Student: Which surface of the target, a bacterial BrnT family toxin, does this antibody Fv cover?

Target: MQIDGFDWDAGNLEKCSSHGVSLVEIESLFTRPHRITPDMKHSGDEERFLAIGHTDAGRPLFLVFTTRLNAGRLLVRPISARYMHVKEFRRYEW

Starting design: VH: QVQLVQSGAEVKKPGASVKVSCKASGYIFRLYLLHWVRQAPGQGLEWMGYILPVFDIIKYNEKFKGKATMTSDTSASTAYMELSSLRSDDTAVYYCARGKKETSSALAYWGQGTTVTVSS VL: DIVMTQSPSTLSASVGDRVTITCKASQSIDSWLAWYQQKPGKAPKLLISDANKLQSGVPSRFSGSGSGTEFTLTISSLQPDDFATYFCQQSGDDVWTFGQGTKLEIK

Here is the predicted structure of the unmutated complex.
């Protein structure tokens, strides 16, 4: 993985925490087993990606993120995060 | 300007392997899906899969799993596709291609194609 | 896999004709369809994305329409440069597929 860190501000902190997922849980997704899928059907100004994995506590996690290039550093910018039920998680290619 | 320049034509015998290269310029290589598409002589186009270097994502069309191996070298801005255990029906032109954006659903930029001929 | 069926397979037409090419999908792909032009010995050239979005540098005589399972590419007044093979391509699922192609020939 060729990422230099995370891009957080007040806007995406509020959005990502709205379903009870912590920053630590979101960031840990990228250091634990995970799957990333390009979201080719997104129509916004920035490209977006879908990531799935589990928290340290074993809860299935769903993350929407984009990337930002800042002074030569490539950062993950989380957009939204939520936990998943097991049935939903089984629908993804794990 | 975006450019994709592929390696030259290859003639191989059945059972051999071949590695096709696609050198990219004019954009940040690791951030874009790079696709491979083949075209057998006188036939239509077949999508083989893509690579996204930044996240180590490789997606294969199931038809080509075990036949094709996609890799990249970010420092050289070059993608590779290796075809193994070549058979005569692997004879085709192989294209690399990129969308307009990082994860586009249509292919705006194409390499010139690499002809791979497999004959006894 | 989503099967893309083009019709006709070969089309003979004269300069100035209005030409339509049809592409049918085996299941709904909403508007996730692209059209390409290919001349012998050349890579495909993207003409239209998202069913009806004309690409930069493509003449306005080309247009696309349709959604769901049936799509058309229209050339309003055929020019000598338009004799080529045309392909549709779906991106409605994880495995992309192309139509078999339509060869547009001079009459």
């Amino acid at each position: 993985m060729q990422i230099d860190g995370f891009d957080w501000d007040a806007g995406n902190l509020e959005k990502c925490s709205s379903h009870g997922v912590s920053l630590v849980e979101i960031e840990s997704l990228f250091t634990r087993p995970h799957r990333i899928t390009p979201d080719m059907k997104h129509s916004g100004d920035e490209e977006r990606f879908l990531a799935i994995g589990h928290t340290d506590a074993g809860r299935p996690l769903f993350l929407v993120f984009t990337t930002r290039l800042n002074a030569g550093r490539l950062l993950v910018r989380p957009i939204s995060a939520r936990y998943m039920h097991v049935k939903e998680f089984r629908r993804y290619e794990w | 300007q975006v450019q994709l320049v592929q390696s030259g034509a290859e003639v191989k015998k059945p059972g051999a392997s071949v590695k096709v290269s696609c050198k990219a310029s004019g954009y940040i290589f690791r951030l874009y899906l790079l696709h491979w598409v083949r075209q057998a002589p006188g036939q239509g186009l077949e999508w083989m899969g893509y690579i996204l270097p930044v996240f180590d994502i490789i997606k294969y069309n199931e038809k080509f799993k075990g036949k094709a191996t996609m890799t990249s070298d970010t420092s050289a801005s070059t993608a590779y596709m290796e075809l193994s255990s070549l058979r005569s029906d692997d004879t085709a032109v192989y294209y690399c291609a990129r969308g307009k954006k990082e994860t586009s659903s249509a292919l705006a930029y194409w390499g010139q194609g690499t002809t791979v001929t497999v004959s006894s | 896999d989503i099967v893309m069926t083009q019709s006709p397979s070969t089309l003979s037409a004269s300069v100035g004709d209005r030409v339509t090419i049809t592409c049918k999908a085996s299941q709904s792909i909403d508007s996730w369809l692209a059209w390409y032009q290919q001349k012998p010995g050349k890579a495909p050239k993207l003409l239209i994305s998202d069913a009806n979005k004309l690409q930069s540098g493509v003449p306005s005589r080309f247009s696309g329409s349709g959604s769901g399972t049936e799509f058309t590419l229209t050339i309003s007044s055929l020019q000598p440069d338009d004799f080529a093979t045309y392909f549709c391509q779906q991106s409605g699922d994880d495995v992309w597929t192309f139509g078999q192609g339509t060869k547009l020939e001079i009459k």

Tutor: It covers a hydrophobic strand surface, including Ile36, Pro38 and Phe49, and loops bearing Met40, Lys41 and Glu47. All structures and substitution effects here are computed, not measured. Antibody residues are marked HC (heavy chain) or LC (light chain), unmarked ones are the target's, and numbering is sequential along each chain. Each candidate is compared with its parent, the best design so far.

Student: Do HC tyrosine 50 to phenylalanine and HC threonine 103 to tryptophan favour or disfavour binding?

Tutor: They strongly disfavour predicted binding. HC Trp103 lies against Met40 and Glu47, giving up threonine's packing with Pro38 and Phe49 and its hydrogen bond to Glu47. HC Phe50 keeps Pro38 but loses Met40, which LC Trp96 also loses.

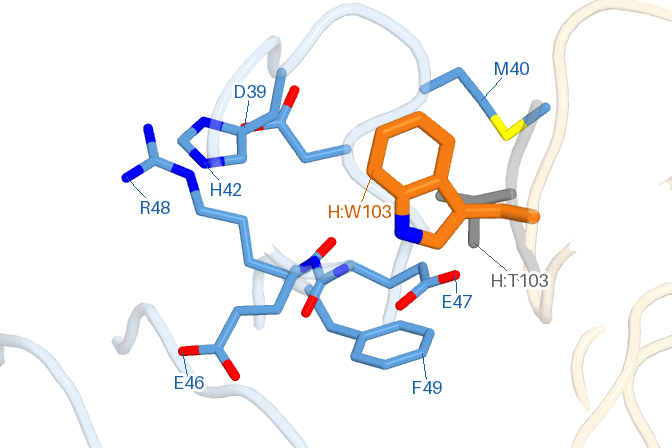
HC threonine 103 to tryptophan near Met40, Glu47 and Phe49, with the old side chain gray, the new orange and target residues blue. Dashes in these pictures mark polar contacts in a single prediction; the text follows the consensus of the predictions, so the two can differ.

Student: Should I worry about HC lysine 101 to tyrosine with HC serine 104 to isoleucine?

Tutor: Yes, binding is predicted to worsen greatly. In the parent, HC Lys101 rests against Glu47 and HC Ser104 grazes Met40. The candidate cannot be placed reliably, so contacts offer no explanation.

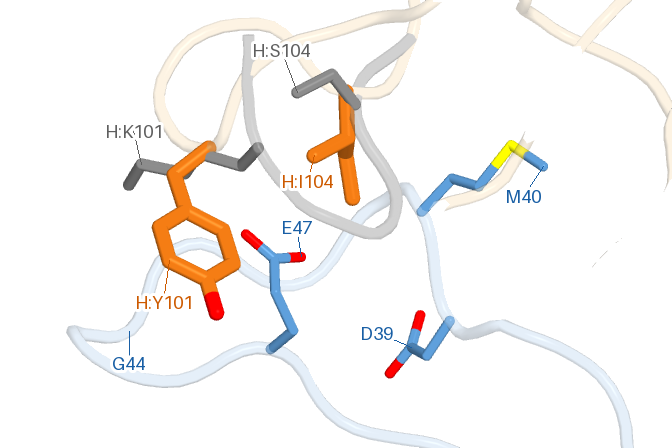
HC lysine 101 to tyrosine and HC serine 104 to isoleucine, overlaid on the parent's pose near Met40 and Glu47.

Student: Would HC lysine 101 to asparagine with LC tryptophan 32 to tyrosine bind weaker or stronger?

Tutor: Weaker, by prediction. LC Tyr32 keeps the packing against Lys41 and adds a hydrogen bond to its backbone. However, HC Asn101 leaves Glu47, and HC Thr103 trades its hydrogen bond there for packing, losses that may outweigh the gain.

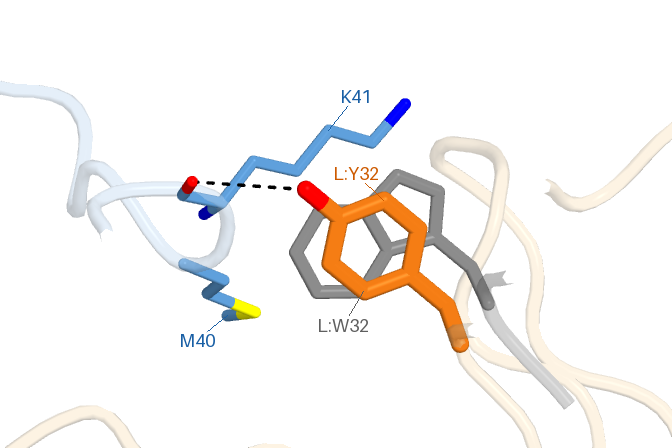
LC tryptophan 32 to tyrosine beside Met40 and Lys41.

Student: Does HC threonine 103 to methionine favour binding or disfavour it?

Tutor: Neither, as modelled. Methionine retains Pro38 and Phe49 and replaces the Glu47 hydrogen bond with packing against Glu47 and Arg48, apparently an even exchange. The parent stays.

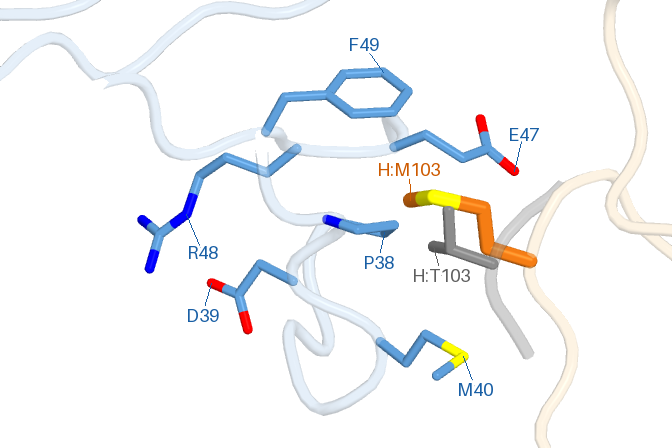
HC threonine 103 to methionine among Pro38, Glu47, Arg48 and Phe49.

Student: Might HC threonine 103 to histidine with HC serine 104 to histidine harm binding?

Tutor: Yes, predicted binding falls sharply. The parent's HC Thr103 meets Pro38, Glu47 and Phe49. Two rings might crowd that spot, but the candidate's placement is too uncertain to tell.

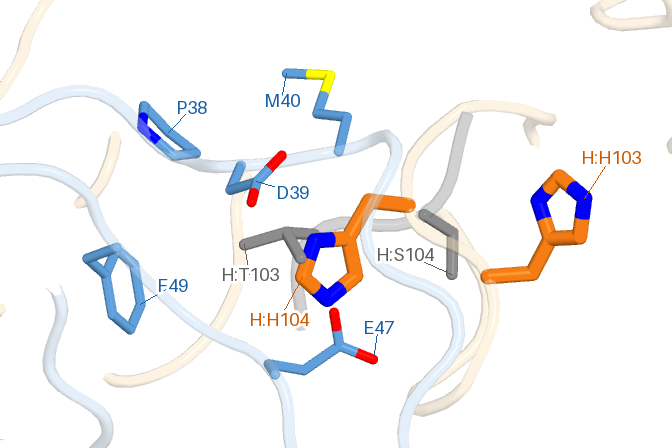
HC threonine 103 and HC serine 104, each to histidine, overlaid on the parent's pose near Pro38, Met40 and Phe49.

Student: Is HC isoleucine 28 to tryptophan weaker or stronger than the parent?

Tutor: It is expected to be weaker. Isoleucine only brushes Leu69, while tryptophan packs against it, so the contacts don't explain the decline.

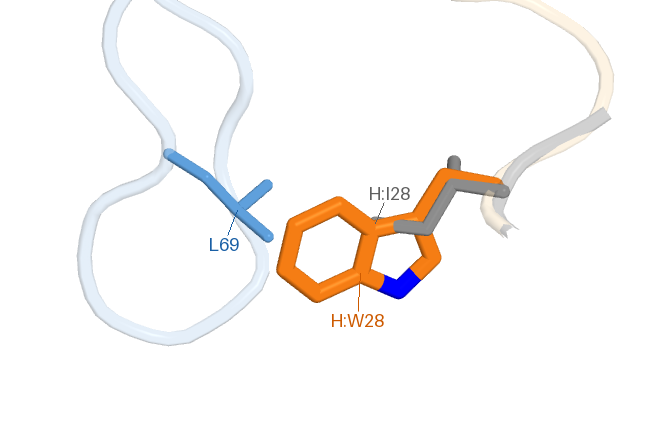
HC isoleucine 28 to tryptophan beside Leu69.

Student: How do HC arginine 30 to histidine and LC tryptophan 32 to glutamate affect binding?

Tutor: They heavily disfavour it in the prediction. Packing fades to glancing contact both between HC position 30 and Gln2 and between LC position 32 and Lys41. Despite its opposite charge, the glutamate forms no salt bridge with Lys41.

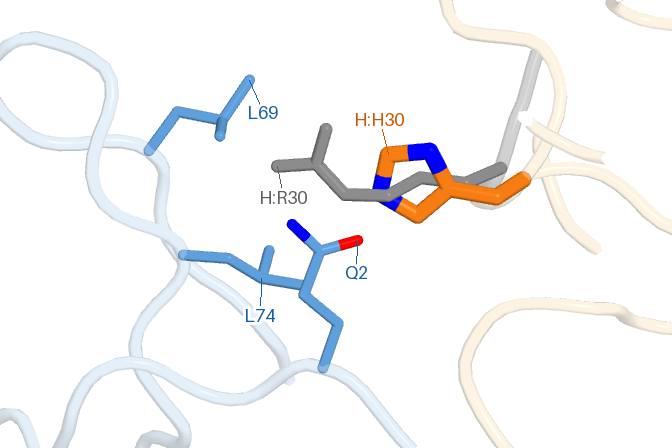
HC arginine 30 to histidine near Gln2, Leu69 and Leu74.

Student: Is HC serine 104 to histidine with LC tryptophan 96 to lysine cause for concern?

Tutor: Yes, computed binding worsens. Where serine skims Met40, HC His104 packs broadly, including against Pro38, Met40 and Phe49, and hydrogen-bonds to the Arg48 backbone. But LC Lys96 scarcely reaches Met40, and HC Thr103 loses its Glu47 hydrogen bond. Losing the tryptophan's contact with Met40 may cost more than histidine adds.

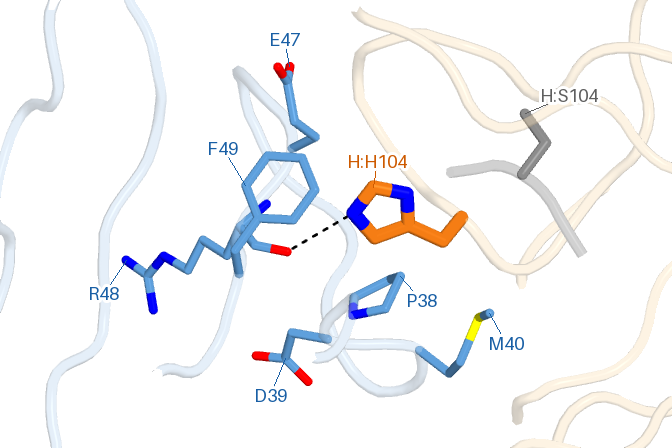
HC serine 104 to histidine among Pro38, Met40, Arg48 and Phe49.

Student: Would HC phenylalanine 55 to methionine with HC serine 104 to asparagine bind weaker or stronger?

Tutor: Far weaker, the prediction says, and no dependable structure emerges. The parent's HC Phe55 nestles among Met1, Ile3, Ile36, Phe49, Phe65 and Thr67. A flexible methionine plausibly fills that pocket less well, though replacing HC Ser104 beside Met40 could also contribute.

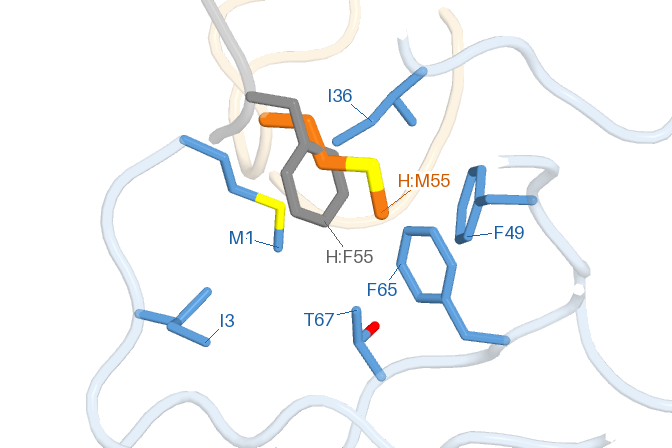
HC phenylalanine 55 to methionine among Ile3, Ile36, Phe49 and Phe65.

Student: Does HC threonine 103 to leucine favour or disfavour binding?

Tutor: It favours predicted binding, and this candidate becomes the parent. Leucine forfeits the Glu47 hydrogen bond but packs against Pro38, Glu47 and Phe49. Since methionine makes little difference, leucine's branched shape probably matters as well as its hydrophobicity.

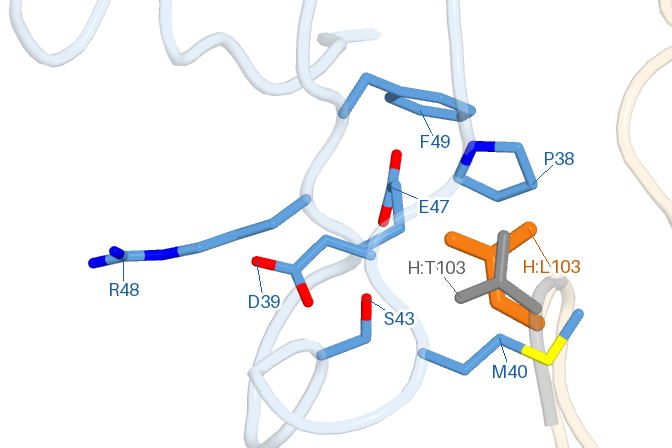
HC threonine 103 to leucine among Pro38, Glu47 and Phe49.

Student: Should I worry about HC leucine 33 to isoleucine with HC lysine 101 to arginine?

Tutor: No, they are expected to enhance binding, and both carry forward. HC position 33 shifts from Met40 to Pro38. HC Arg101 hydrogen-bonds to the backbone of Gly44, a residue the lysine only grazes. Either substitution could be responsible.

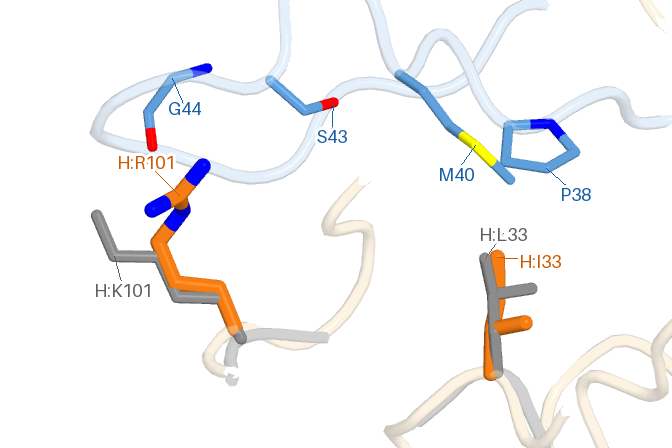
HC leucine 33 to isoleucine and HC lysine 101 to arginine near Pro38, Met40 and Gly44.

Student: Is HC isoleucine 57 to tryptophan with LC tryptophan 32 to glutamine weaker or stronger?

Tutor: Much weaker, as computed. In the parent, HC Ile57 covers Ile36 and Pro38, and LC Trp32 lies against Lys41. Without a trustworthy structure for the candidate, the cause remains open.

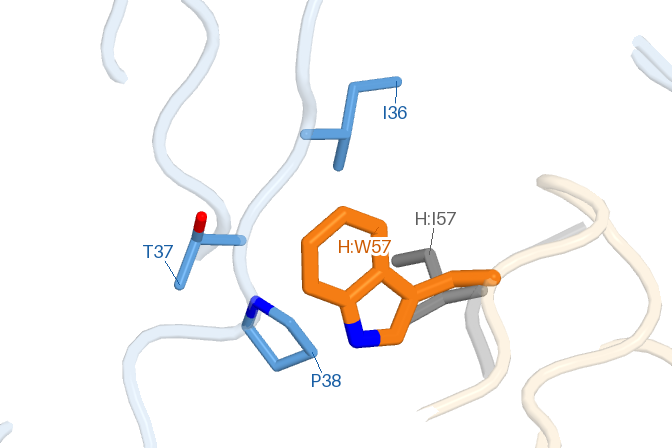
HC isoleucine 57 to tryptophan beside Ile36, Thr37 and Pro38.

Student: Do HC glutamate 102 to alanine and LC glycine 92 to aspartate help or hinder binding?

Tutor: They help, by prediction, and both join the parent. HC Ala102 still touches Glu47 without putting a negative charge beside it. LC Asp92 keeps the backbone hydrogen bond to Lys41 and adds a salt bridge. Better charge matching is the likely reason, though neither substitution is isolated.

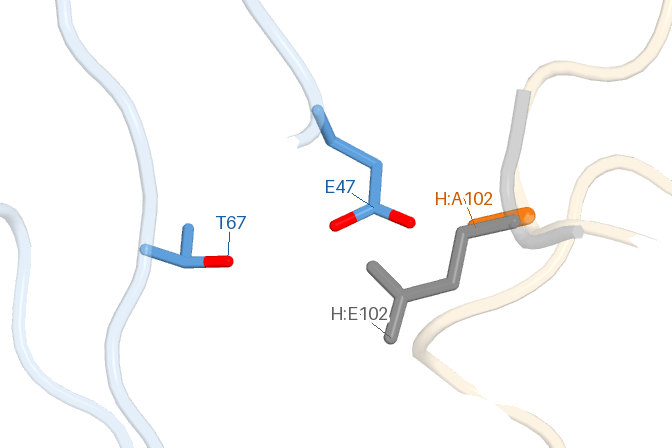
HC glutamate 102 to alanine with Glu47 and Thr67.

Student: Might HC valine 54 to leucine with LC aspartate 92 to arginine harm binding?

Tutor: Yes, it is predicted to worsen. LC Arg92 keeps the backbone hydrogen bond but replaces the salt bridge with a positive charge beside Lys41, probably repelling it. HC Leu54 packs against Leu74, which valine only brushes, while HC Leu31 loses that contact.

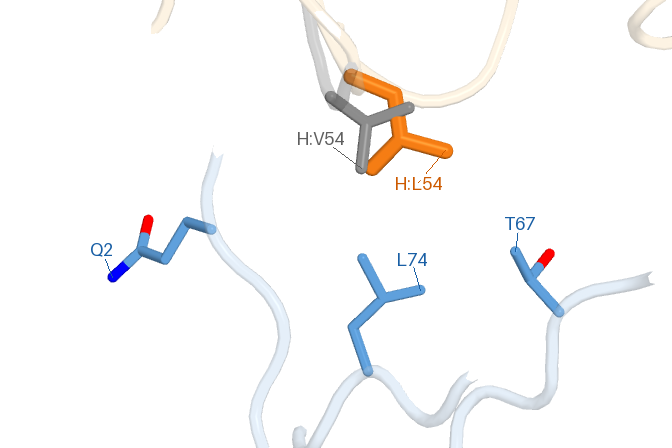
HC valine 54 to leucine near Gln2, Thr67 and Leu74.

Student: Would HC aspartate 56 to threonine with HC serine 105 to arginine bind weaker or stronger?

Tutor: Probably neither: predicted binding is roughly equal, so the parent stays. HC Thr56 drops the hydrogen bond to Met1's backbone. Unlike serine, HC Arg105 packs against Met40 and Lys41, but it brings like charges together, and LC Trp96 loses Met40. These effects may cancel.

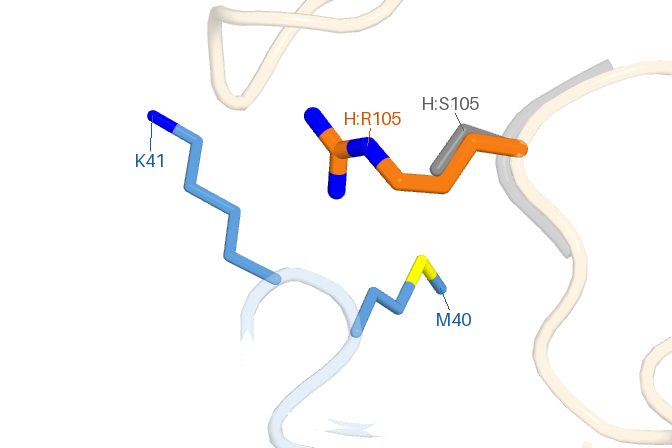
HC serine 105 to arginine beside Met40 and Lys41.

Student: Which design is best overall?

Tutor: The one carrying HC Ile33, HC Arg101, HC Ala102, HC Leu103 and LC Asp92. Its interface is confidently modelled, and its predicted binding is far better than the starting design's.

Final design: VH: QVQLVQSGAEVKKPGASVKVSCKASGYIFRLYILHWVRQAPGQGLEWMGYILPVFDIIKYNEKFKGKATMTSDTSASTAYMELSSLRSDDTAVYYCARGKRALSSALAYWGQGTTVTVSS VL: DIVMTQSPSTLSASVGDRVTITCKASQSIDSWLAWYQQKPGKAPKLLISDANKLQSGVPSRFSGSGSGTEFTLTISSLQPDDFATYFCQQSDDDVWTFGQGTKLEIK

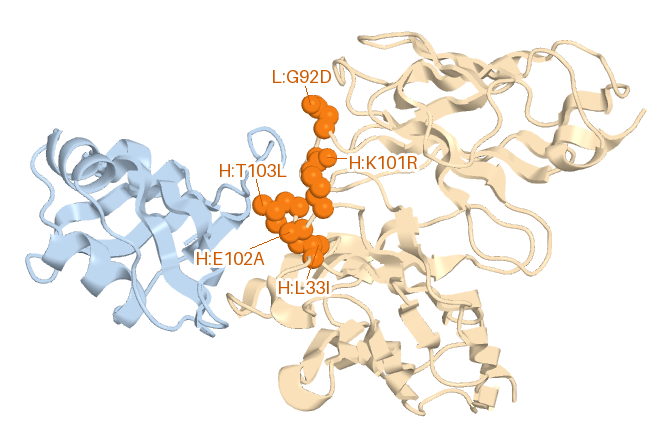
The whole final complex, target pale blue and binder pale orange, with side chains that differ from the start as orange spheres.

Student: What does this target want from a binder?

Tutor: The predictions favour a closely fitted hydrophobic centre: aromatic HC Phe55 in its pocket, with branched HC Ile33, HC Leu52, HC Ile57 and HC Leu103 across Ile36, Pro38 and Phe49. Aromatic HC Tyr50 and LC Trp96 hold Met40, and LC Trp32 lies against Lys41. Around that centre, they favour an acid at LC position 92 for Lys41 and a small neutral residue at HC position 102 beside Glu47, though much of this evidence comes from paired substitutions.

They argue against stripping those aromatics, facing Lys41 or Glu47 with like charges, or adding bulky rings at HC positions 28, 103 and 104 merely to gain contact.